# Reshaping a nanobody interface against a bacterial tRNA methyltransferase domain

The starting design was a nanobody (VHH) of 115 residues, modelled against a bacterial tRNA (guanine-N(1)-)-methyltransferase C-terminal domain-containing protein. All structures and binding changes described here came from a computer prediction, not from measurement.

Target sequence: MNLYIALLHYPVYDKQGHVVTTCITNLDLHDIARVARTYHVSRFFVVQPVPSQAALVRRIVHHWKEGFGAGYNATRKEAFGLMALCGTLKEAVDRVREENGGRSPRVVITAAGRFQPTIGFADLRTKIRDGEEPYLLLFGTGWGLTDDILDEADEVLEPIRGQNGYNHLSVRSAVSIVIDRLAGDRSDPIKSTGKNTFEKESLE

Starting design: QVQLVESGGGLVQAGGSLRLSCAASGFTISFHPMYWYRQAPGKEREWVAAINPAGDETEYADSVKGRFTISRDNAKNTVYLQMNSLKPEDTAVYYCYVPLSREYWGQGTQVTVSA

Computed backbone of the complex, before any changes:
């Protein structure tokens, strides 16, 4: 499986509609890195252009890969081994190309209803499992990825849906659910009788 | 072409209510967070409220929390601002806003709250 993920802190919207860079959080780094390791994601990119935030990410990663944390918690060391810091989305894409013999990834975004979906979970899972192309999933922070990110995307993944319209997942929860749906063990057809139907409603 | 047209402003006594509407055309609001701003005479434009695409997450400026409610009707391509318990300091031109490929602003609707 050749799956990559990126958490974008820039460019995103804030609650006022300005394009901003969000701050990294320790919870996101730890939780997403552990999910990525669990499902054998090839790399977890953190896209953060601000120097002081980048320095913080490097210190956290160093602590758990090589410093005291590495000796203290070997499973955490393994998880942080998957992380890479980038200043831009382009740098993450270039890194995937370098790791795949010059082959560019297919870039997939989650829209949370902001863009018309182009692919569902079932179809994307099949393409990732059966194909050789690298896939790069983009996750936004703040009030979501800017509309300019659509120019970088090859696909828009259908949103996660609950039974009652509640849709306030943290990004680390959304990453976990998406990765499990795409890469998790799906050995029992009882899961396929759920709400695994691609929808084209205007809210999506 | 993208247009935002506000309506529903007017003169109201302190303690009163108004409901503003923002009719959007040239794009489908269903996929975008939508925003209200206001500008009082002699002041800079300030953020008032935001609502996510689904309509289930809202944020408000501290000065209006508990008094104003943003909502949307995606089928009508329209955003609303319900303003209750109005105060003279709420007097401003109210603007609808959306950041797409560029920033789009409505022309605004005047709200005047008399003492």
């Amino acid at each position: 499986m050749n799956l990559y993920i990126a958490l974008l802190h820039y460019p995103v919207y804030d609650k006022q509609g300005h394009v901003v860079t969000t701050c990294i959080t320790n919870l996101d780094l730890h939780d997403i890195a552990r999910v990525a390791r669990t499902y054998h994601v090839s790399r977890f990119f953190v896209v953060q252009p601000v120097p002081s935030q980048a320095a913080l990410v490097r210190r956290i990663v160093h602590h758990w890969k090589e410093g005291f944390g590495a000796g203290y918690n070997a499973t955490r060391k393994e998880a942080f081994g998957l992380m890479a810091l980038c200043g831009t989305l382009k740098e993450a894409v270039d890194r995937v190309r370098e790791e795949n013999g010059g082959r560019s990834p297919r870039v997939v975004i989650t829209a949370a209803g902001r863009f018309q979906p182009t692919i569902g979970f079932a179809d994307l899972r099949t393409k990732i499992r059966d194909g050789e192309e690298p896939y790069l999933l983009l996750f936004g922070t703040g009030w979501g990825l800017t509309d300019d990110i659509l120019d970088e995307a090859d696909e828009v993944l259908e949103p996660i849906r609950g039974q009652n319209g509640y849709n306030h997942l943290s990004v680390r929860s959304a990453v976990s659910i998406v990765i499990d749906r795409l890469a998790g063990d799906r050995s029992d057809p009882i899961k396929s009788t759920g709400k695994n139907t691609f929808e084209k409603e205007s809210l999506e | 072409q993208v247009q935002l047209v506000e309506s529903g402003g007017g003169l109201v006594q302190a303690g009163g209510s108004l409901r503003l509407s923002c009719a959007a055309s040239g794009f489908t609001i269903s996929f975008h967070p939508m925003y209200w701003y206001r500008q009082a005479p002699g002041k800079e434009r300030e953020w008032v409220a935001a609502i996510n695409p689904a309509g289930d997450e809202t944020e408000y400026a501290d000065s209006v929390k508990g008094r104003f409610t943003i909502s949307r009707d995606n089928a009508k391509n329209t955003v609303y601002l319900q303003m209750n318990s109005l105060k003279p300091e709420d007097t401003a031109v109210y603007y609808c806003y959306v950041p797409l490929s560029r920033e789009y602003w409505g022309q605004g609707t005047q709200v005047t709250v008399s003492a």

Residues are numbered sequentially along each chain, not by an antibody scheme.

The nanobody met the target with all three CDR loops and part of its framework. Binder residues Y35, Y37, W47 and P99 lay along the target segment from Y13 to G17, hydrogen bonding to it. Binder P33, A50, N52 and E59 gathered around target W143, with E59 also forming a salt bridge to target K15. Binder F31 and P53 rested on the target loop carrying R114, while binder D56 and E57 met target H168.

Each design below was compared with the reference, meaning the best design up to that point.

## 1. S101->R

All told, the S101->R variant was predicted to bind the target far more strongly than the starting design. The serine, in CDR3, had made no lasting contact, whereas arginine formed a salt bridge with D151 on a target helix. A long, positively charged side chain apparently reached an acidic patch that serine could not. This design became the reference.

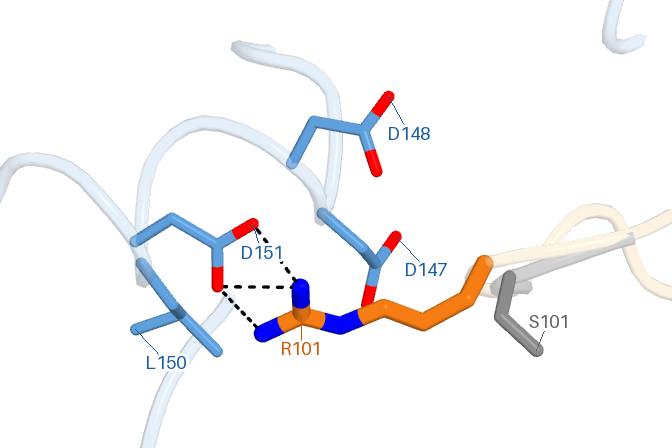
S101->R beside target D147, D148, L150 and D151, with the old side chain in gray, the new one in orange and target residues in blue. Only one of the repeated predictions is pictured each time, with dashes for its possible hydrogen bonds; only those that persist from model to model count as bonds in the text.

## 2. H32->R

In a word, the prediction for H32->R was worse, and by a wide margin. This CDR1 histidine only grazed target R114 and D147, and with arginine the nanobody could not be placed reliably. Although arginine can pair with aspartate, it may have been crowded here or repelled by target R114. H32 stayed.

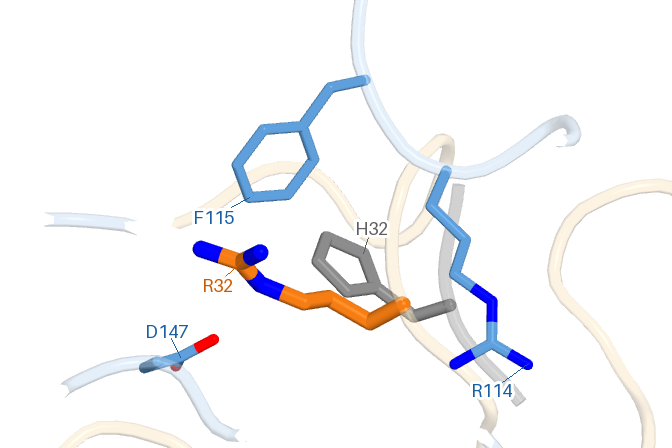
H32->R with target R114, F115 and D147.

## 3. E59->W

Introducing E59->W into the binder sharply decreased its predicted affinity. The CDR2 glutamate had lain against target K15 and W143, pairing its charge with the lysine. The tryptophan design had no dependable binding arrangement, plausibly because it gave up that salt bridge and put a large ring into occupied space. The swap was dropped.

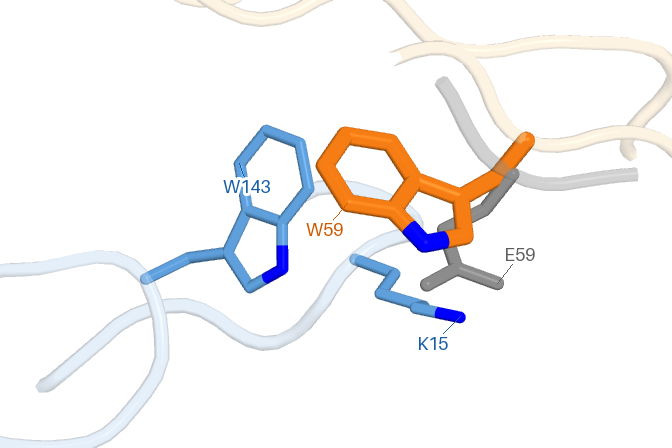
E59->W next to target K15 and W143.

## 4. L100->Y

The L100->Y design was predicted to bind much more loosely than the reference. Leucine, in CDR3, had merely brushed target Y13 and D147, yet tyrosine left the nanobody's placement uncertain. Such light contacts did not explain so large a loss. The reference kept its leucine.

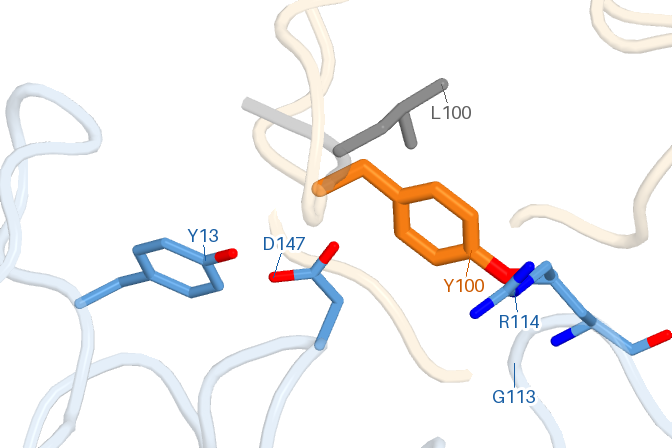
L100->Y among target Y13, G113, R114 and D147.

## 5. A50->Y

Predicted affinity for the A50->Y variant fell steeply. The small methyl group of this CDR2 alanine had sat against target W143, and no convincing complex emerged with tyrosine. There was probably too little room for an aromatic ring where the two surfaces already met. Tyrosine was not carried forward.

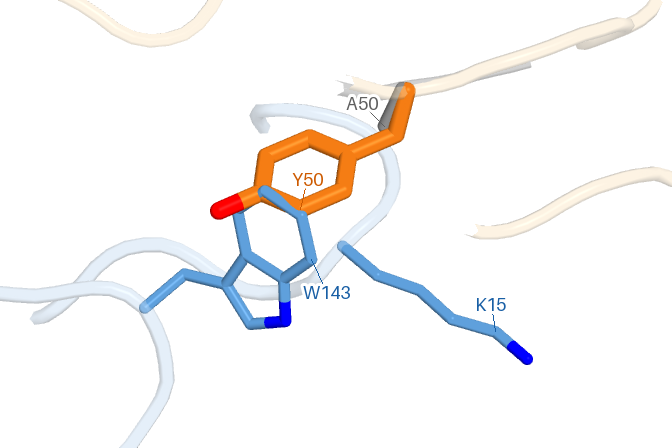
A50->Y, laid onto the earlier design's pose, with target K15 and W143.

## 6. P99->R

On the whole, the P99->R variant was expected to bind far more weakly. The CDR3 proline had touched target Y13 and G17, and its backbone had hydrogen bonded to Y13. Arginine kept only the packing against Y13.

The effects also reached binder F31, which lost its backbone hydrogen bond to target R114 and its contact with F115 and Q116. Proline restricts backbone motion, so it may have held CDR3 in a shape that seated the whole nanobody. P99 was retained.

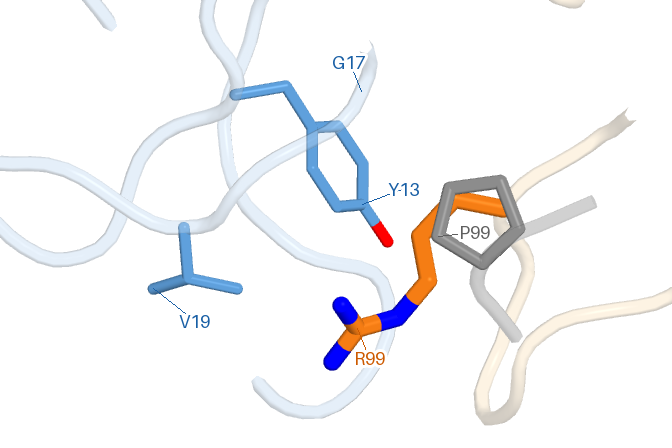
P99->R near target Y13, G17 and V19.

## 7. Y97->I

Put briefly, the computed outcome for Y97->I was much worse. In the reference, this CDR3 tyrosine hydrogen bonded to the backbone of target G17. The isoleucine design found no well-defined position on the target. Its side chain is shorter and has no hydroxyl, so the loss of that bond, of the ring, or of both may have been responsible. The reference stood.

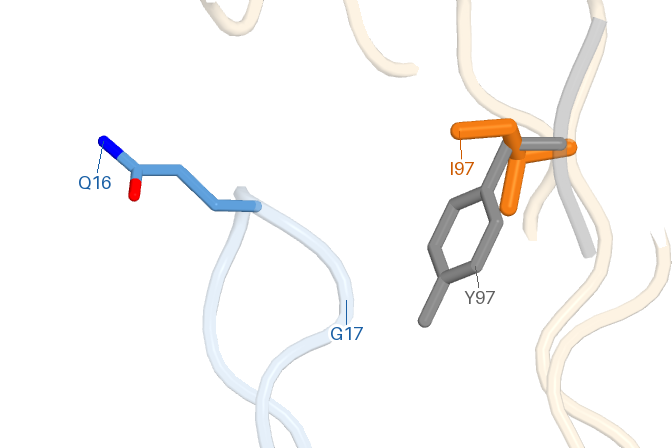
Y97->I beside target Q16 and G17.

## 8. H32->L

Putting H32->L into CDR1 greatly lowered the modelled affinity. Histidine's contact with target R114 and D147 had been marginal, but leucine, like arginine before it, left the complex poorly defined. That both a charged and a nonpolar replacement fared badly suggested a role for histidine in shaping the loop, although the contacts did not establish one. H32 again stayed.

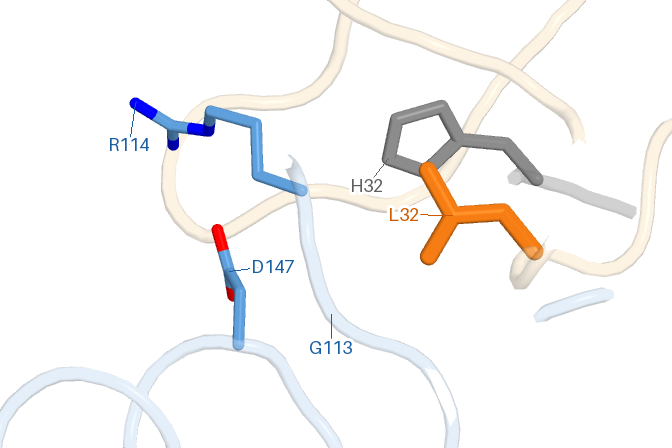
H32->L with target G113, R114 and D147.

## 9. R101->F

The R101->F design was modelled as a far looser binder than the reference. Arginine had linked CDR3 to target D151 through a salt bridge, and with phenylalanine no trustworthy placement was found. An uncharged ring could not form that bridge and was presumably a poor match for the acidic surface. The swap was discarded.

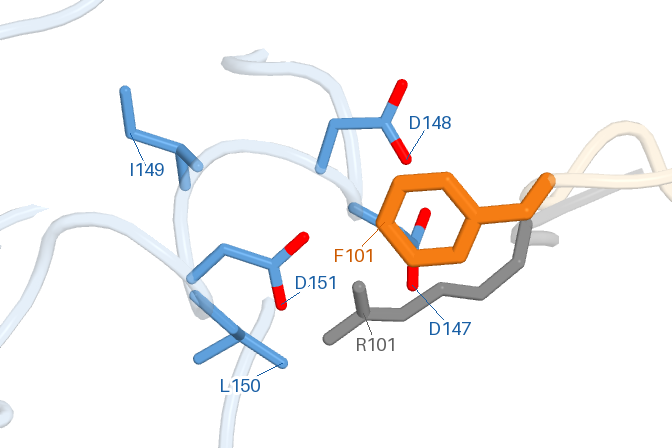
R101->F, laid onto the earlier design's pose, with target D147 through D151.

## 10. R101->K

Predicted affinity for the R101->K variant went down, though less drastically than with phenylalanine. Lysine preserved the salt bridge to target D151 and also lay against D147, while binder F31 lost its backbone hydrogen bond to target R114. Positive charge thus seemed to supply only part of the benefit, with arginine's longer reach and broad, flat tip perhaps supplying the rest. Arginine remained.

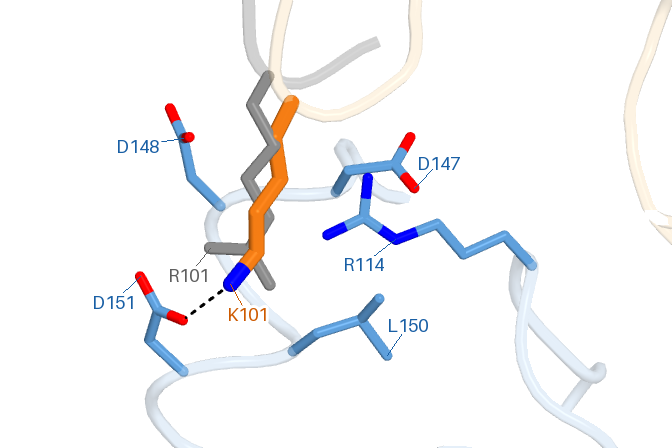
R101->K with target R114, D147, D148, L150 and D151.

## 11. R101->T

Overall, the R101->T variant was computed to bind much more weakly. The salt bridge to target D151 disappeared, and threonine made no consistent contact in its place. Binder F31 again lost its backbone bond to target R114. Like the original serine, threonine was probably too short to engage the helix, and it lacked the charge. The reference was unchanged.

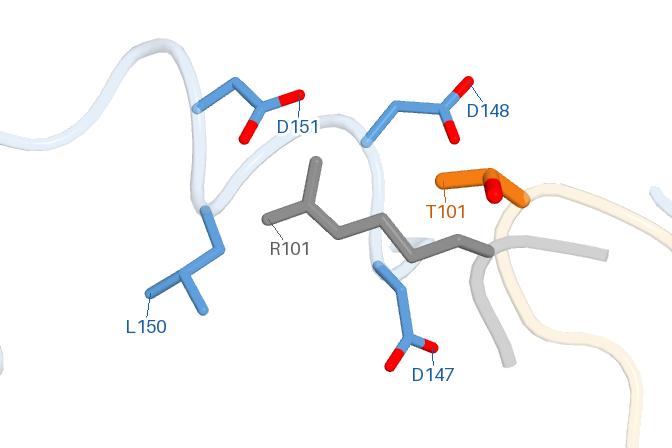
R101->T beside target D147, D148, L150 and D151.

## 12. A50->T

The prediction for A50->T was, in a word, better. Threonine kept alanine's contact with target W143, added packing against target K15 and hydrogen bonded to that lysine's backbone. In exchange, binder Y35 stopped touching K15 and binder W47 lost its hydrogen bond to it.

Read alongside the tyrosine result, this suggested a small space at CDR2 that could take an extra methyl and hydroxyl but not a ring. The design, carrying T50 and R101, became the reference.

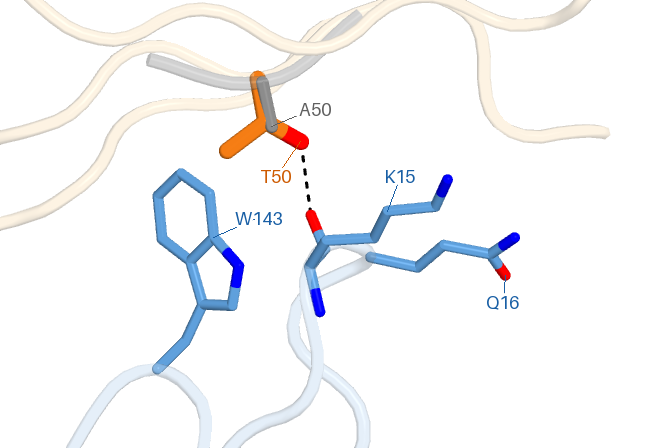
A50->T with target K15, Q16 and W143.

## 13. P53->Q

Introducing P53->Q into CDR2 increased the binder's predicted affinity. In the reference, proline only skimmed target G113 and R114. Glutamine lay against R114 and hydrogen bonded to the backbone of target A112, so a flexible side chain ending in an amide appeared to suit this loop.

Binder F31 lost its backbone bond to target R114 here too, which showed that this loss need not make a design worse. Q53 joined T50 and R101 in the new reference.

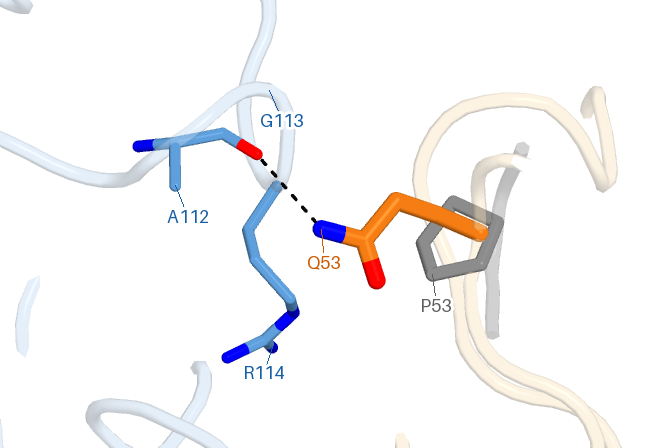
P53->Q next to target A112, G113 and R114.

## 14. F31->I

The F31->I design was expected to hold the target far less tightly than the reference. The CDR1 phenylalanine had spread across target R114, F115 and Q116, whereas isoleucine no longer reached Q116. Binder P33 and Q53 also lost their packing against target R114. The broad aromatic face probably helped seat its neighbours on this loop, and F31 was kept.

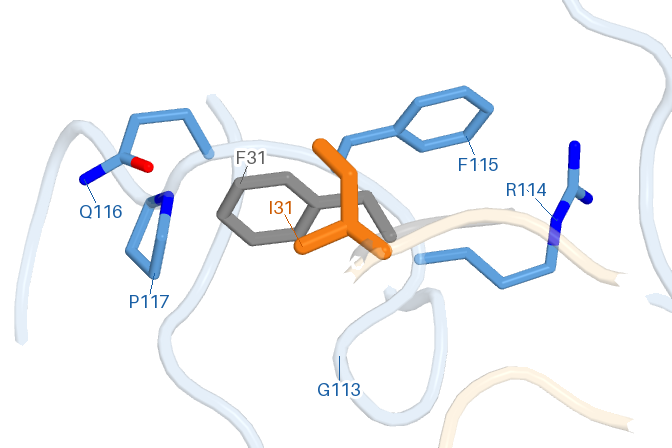
F31->I along the target stretch from G113 to P117.

## 15. R101->S

Predicted affinity dropped sharply with R101->S, which restored the starting residue. By now arginine was touching target D147 and hydrogen bonding to its backbone, as well as bridging to D151. Serine scarcely reached D147, and binder Q53 lost its bond to target A112. The CDR2 swaps evidently could not stand in for the arginine, which stayed.

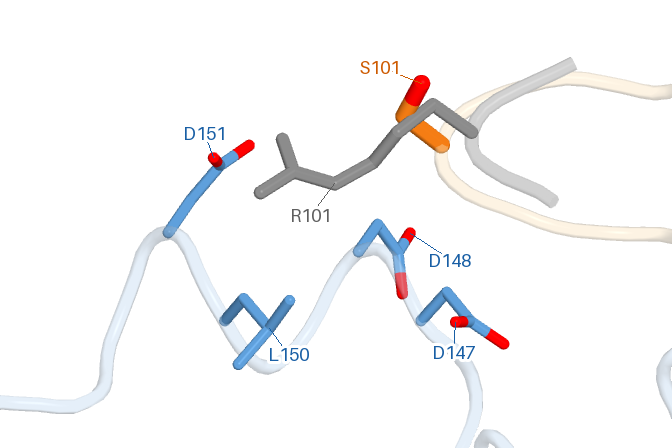
R101->S with target D147, D148, L150 and D151.

## 16. P33->E

All told, the P33->E variant was predicted to bind far more weakly. This CDR1 proline had rested on target R114. Glutamate might have paired with that arginine, but the design yielded no reliable complex. Loss of loop rigidity or partial burial of a charge could have been the cause, and the swap was not kept.

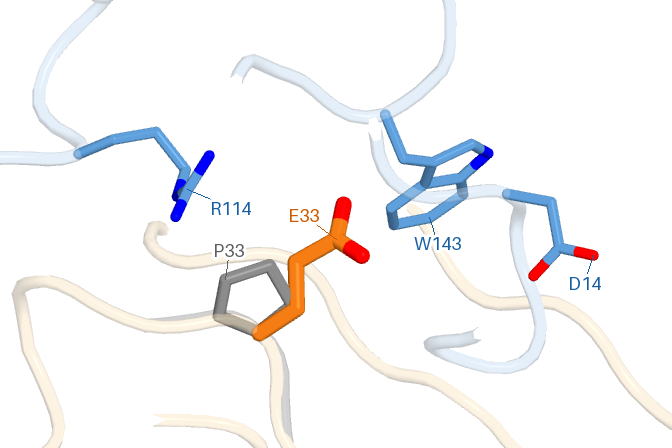
P33->E, laid onto the earlier design's pose, with target D14, R114 and W143.

## The resulting design

The best design combined S101->R, A50->T and P53->Q. It was predicted to bind far more strongly than the starting design, and its interface was modelled with confidence.

Final design: QVQLVESGGGLVQAGGSLRLSCAASGFTISFHPMYWYRQAPGKEREWVATINQAGDETEYADSVKGRFTISRDNAKNTVYLQMNSLKPEDTAVYYCYVPLRREYWGQGTQVTVSA

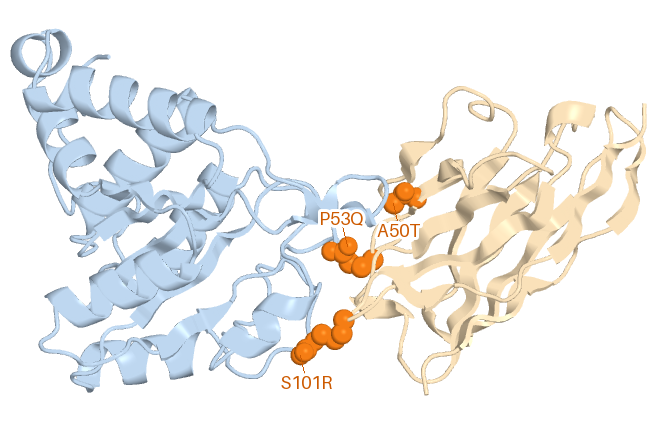
The whole final complex, with the target in pale blue, the binder in pale orange and the side chains that differ from the start as orange spheres.

## What this target wants from a binder

The predictions favored a long, positive side chain at binder position 101, facing target D147 and D151, with arginine ahead of lysine and far ahead of the uncharged residues tried. They also favored side chains that hydrogen bonded to the target's backbone: a compact threonine at binder position 50, beside target K15 and W143, and a longer glutamine at position 53, reaching target A112.

Elsewhere in the binder, they favored keeping the aromatic F31 on the target's R114 loop, the acidic E59 beside target K15, the hydrogen-bonding Y97, and the prolines at positions 33 and 99. Each of these was tested against only one alternative.

The swaps to avoid, by these predictions, were those that put large rings at binder positions 50, 59 or 100, removed the charge at 101, or traded P33 or P99 for a charged residue. Light contact was no guide to freedom: the binder's P53 was replaced with a predicted gain, but its H32 and L100 tolerated none of the swaps tried.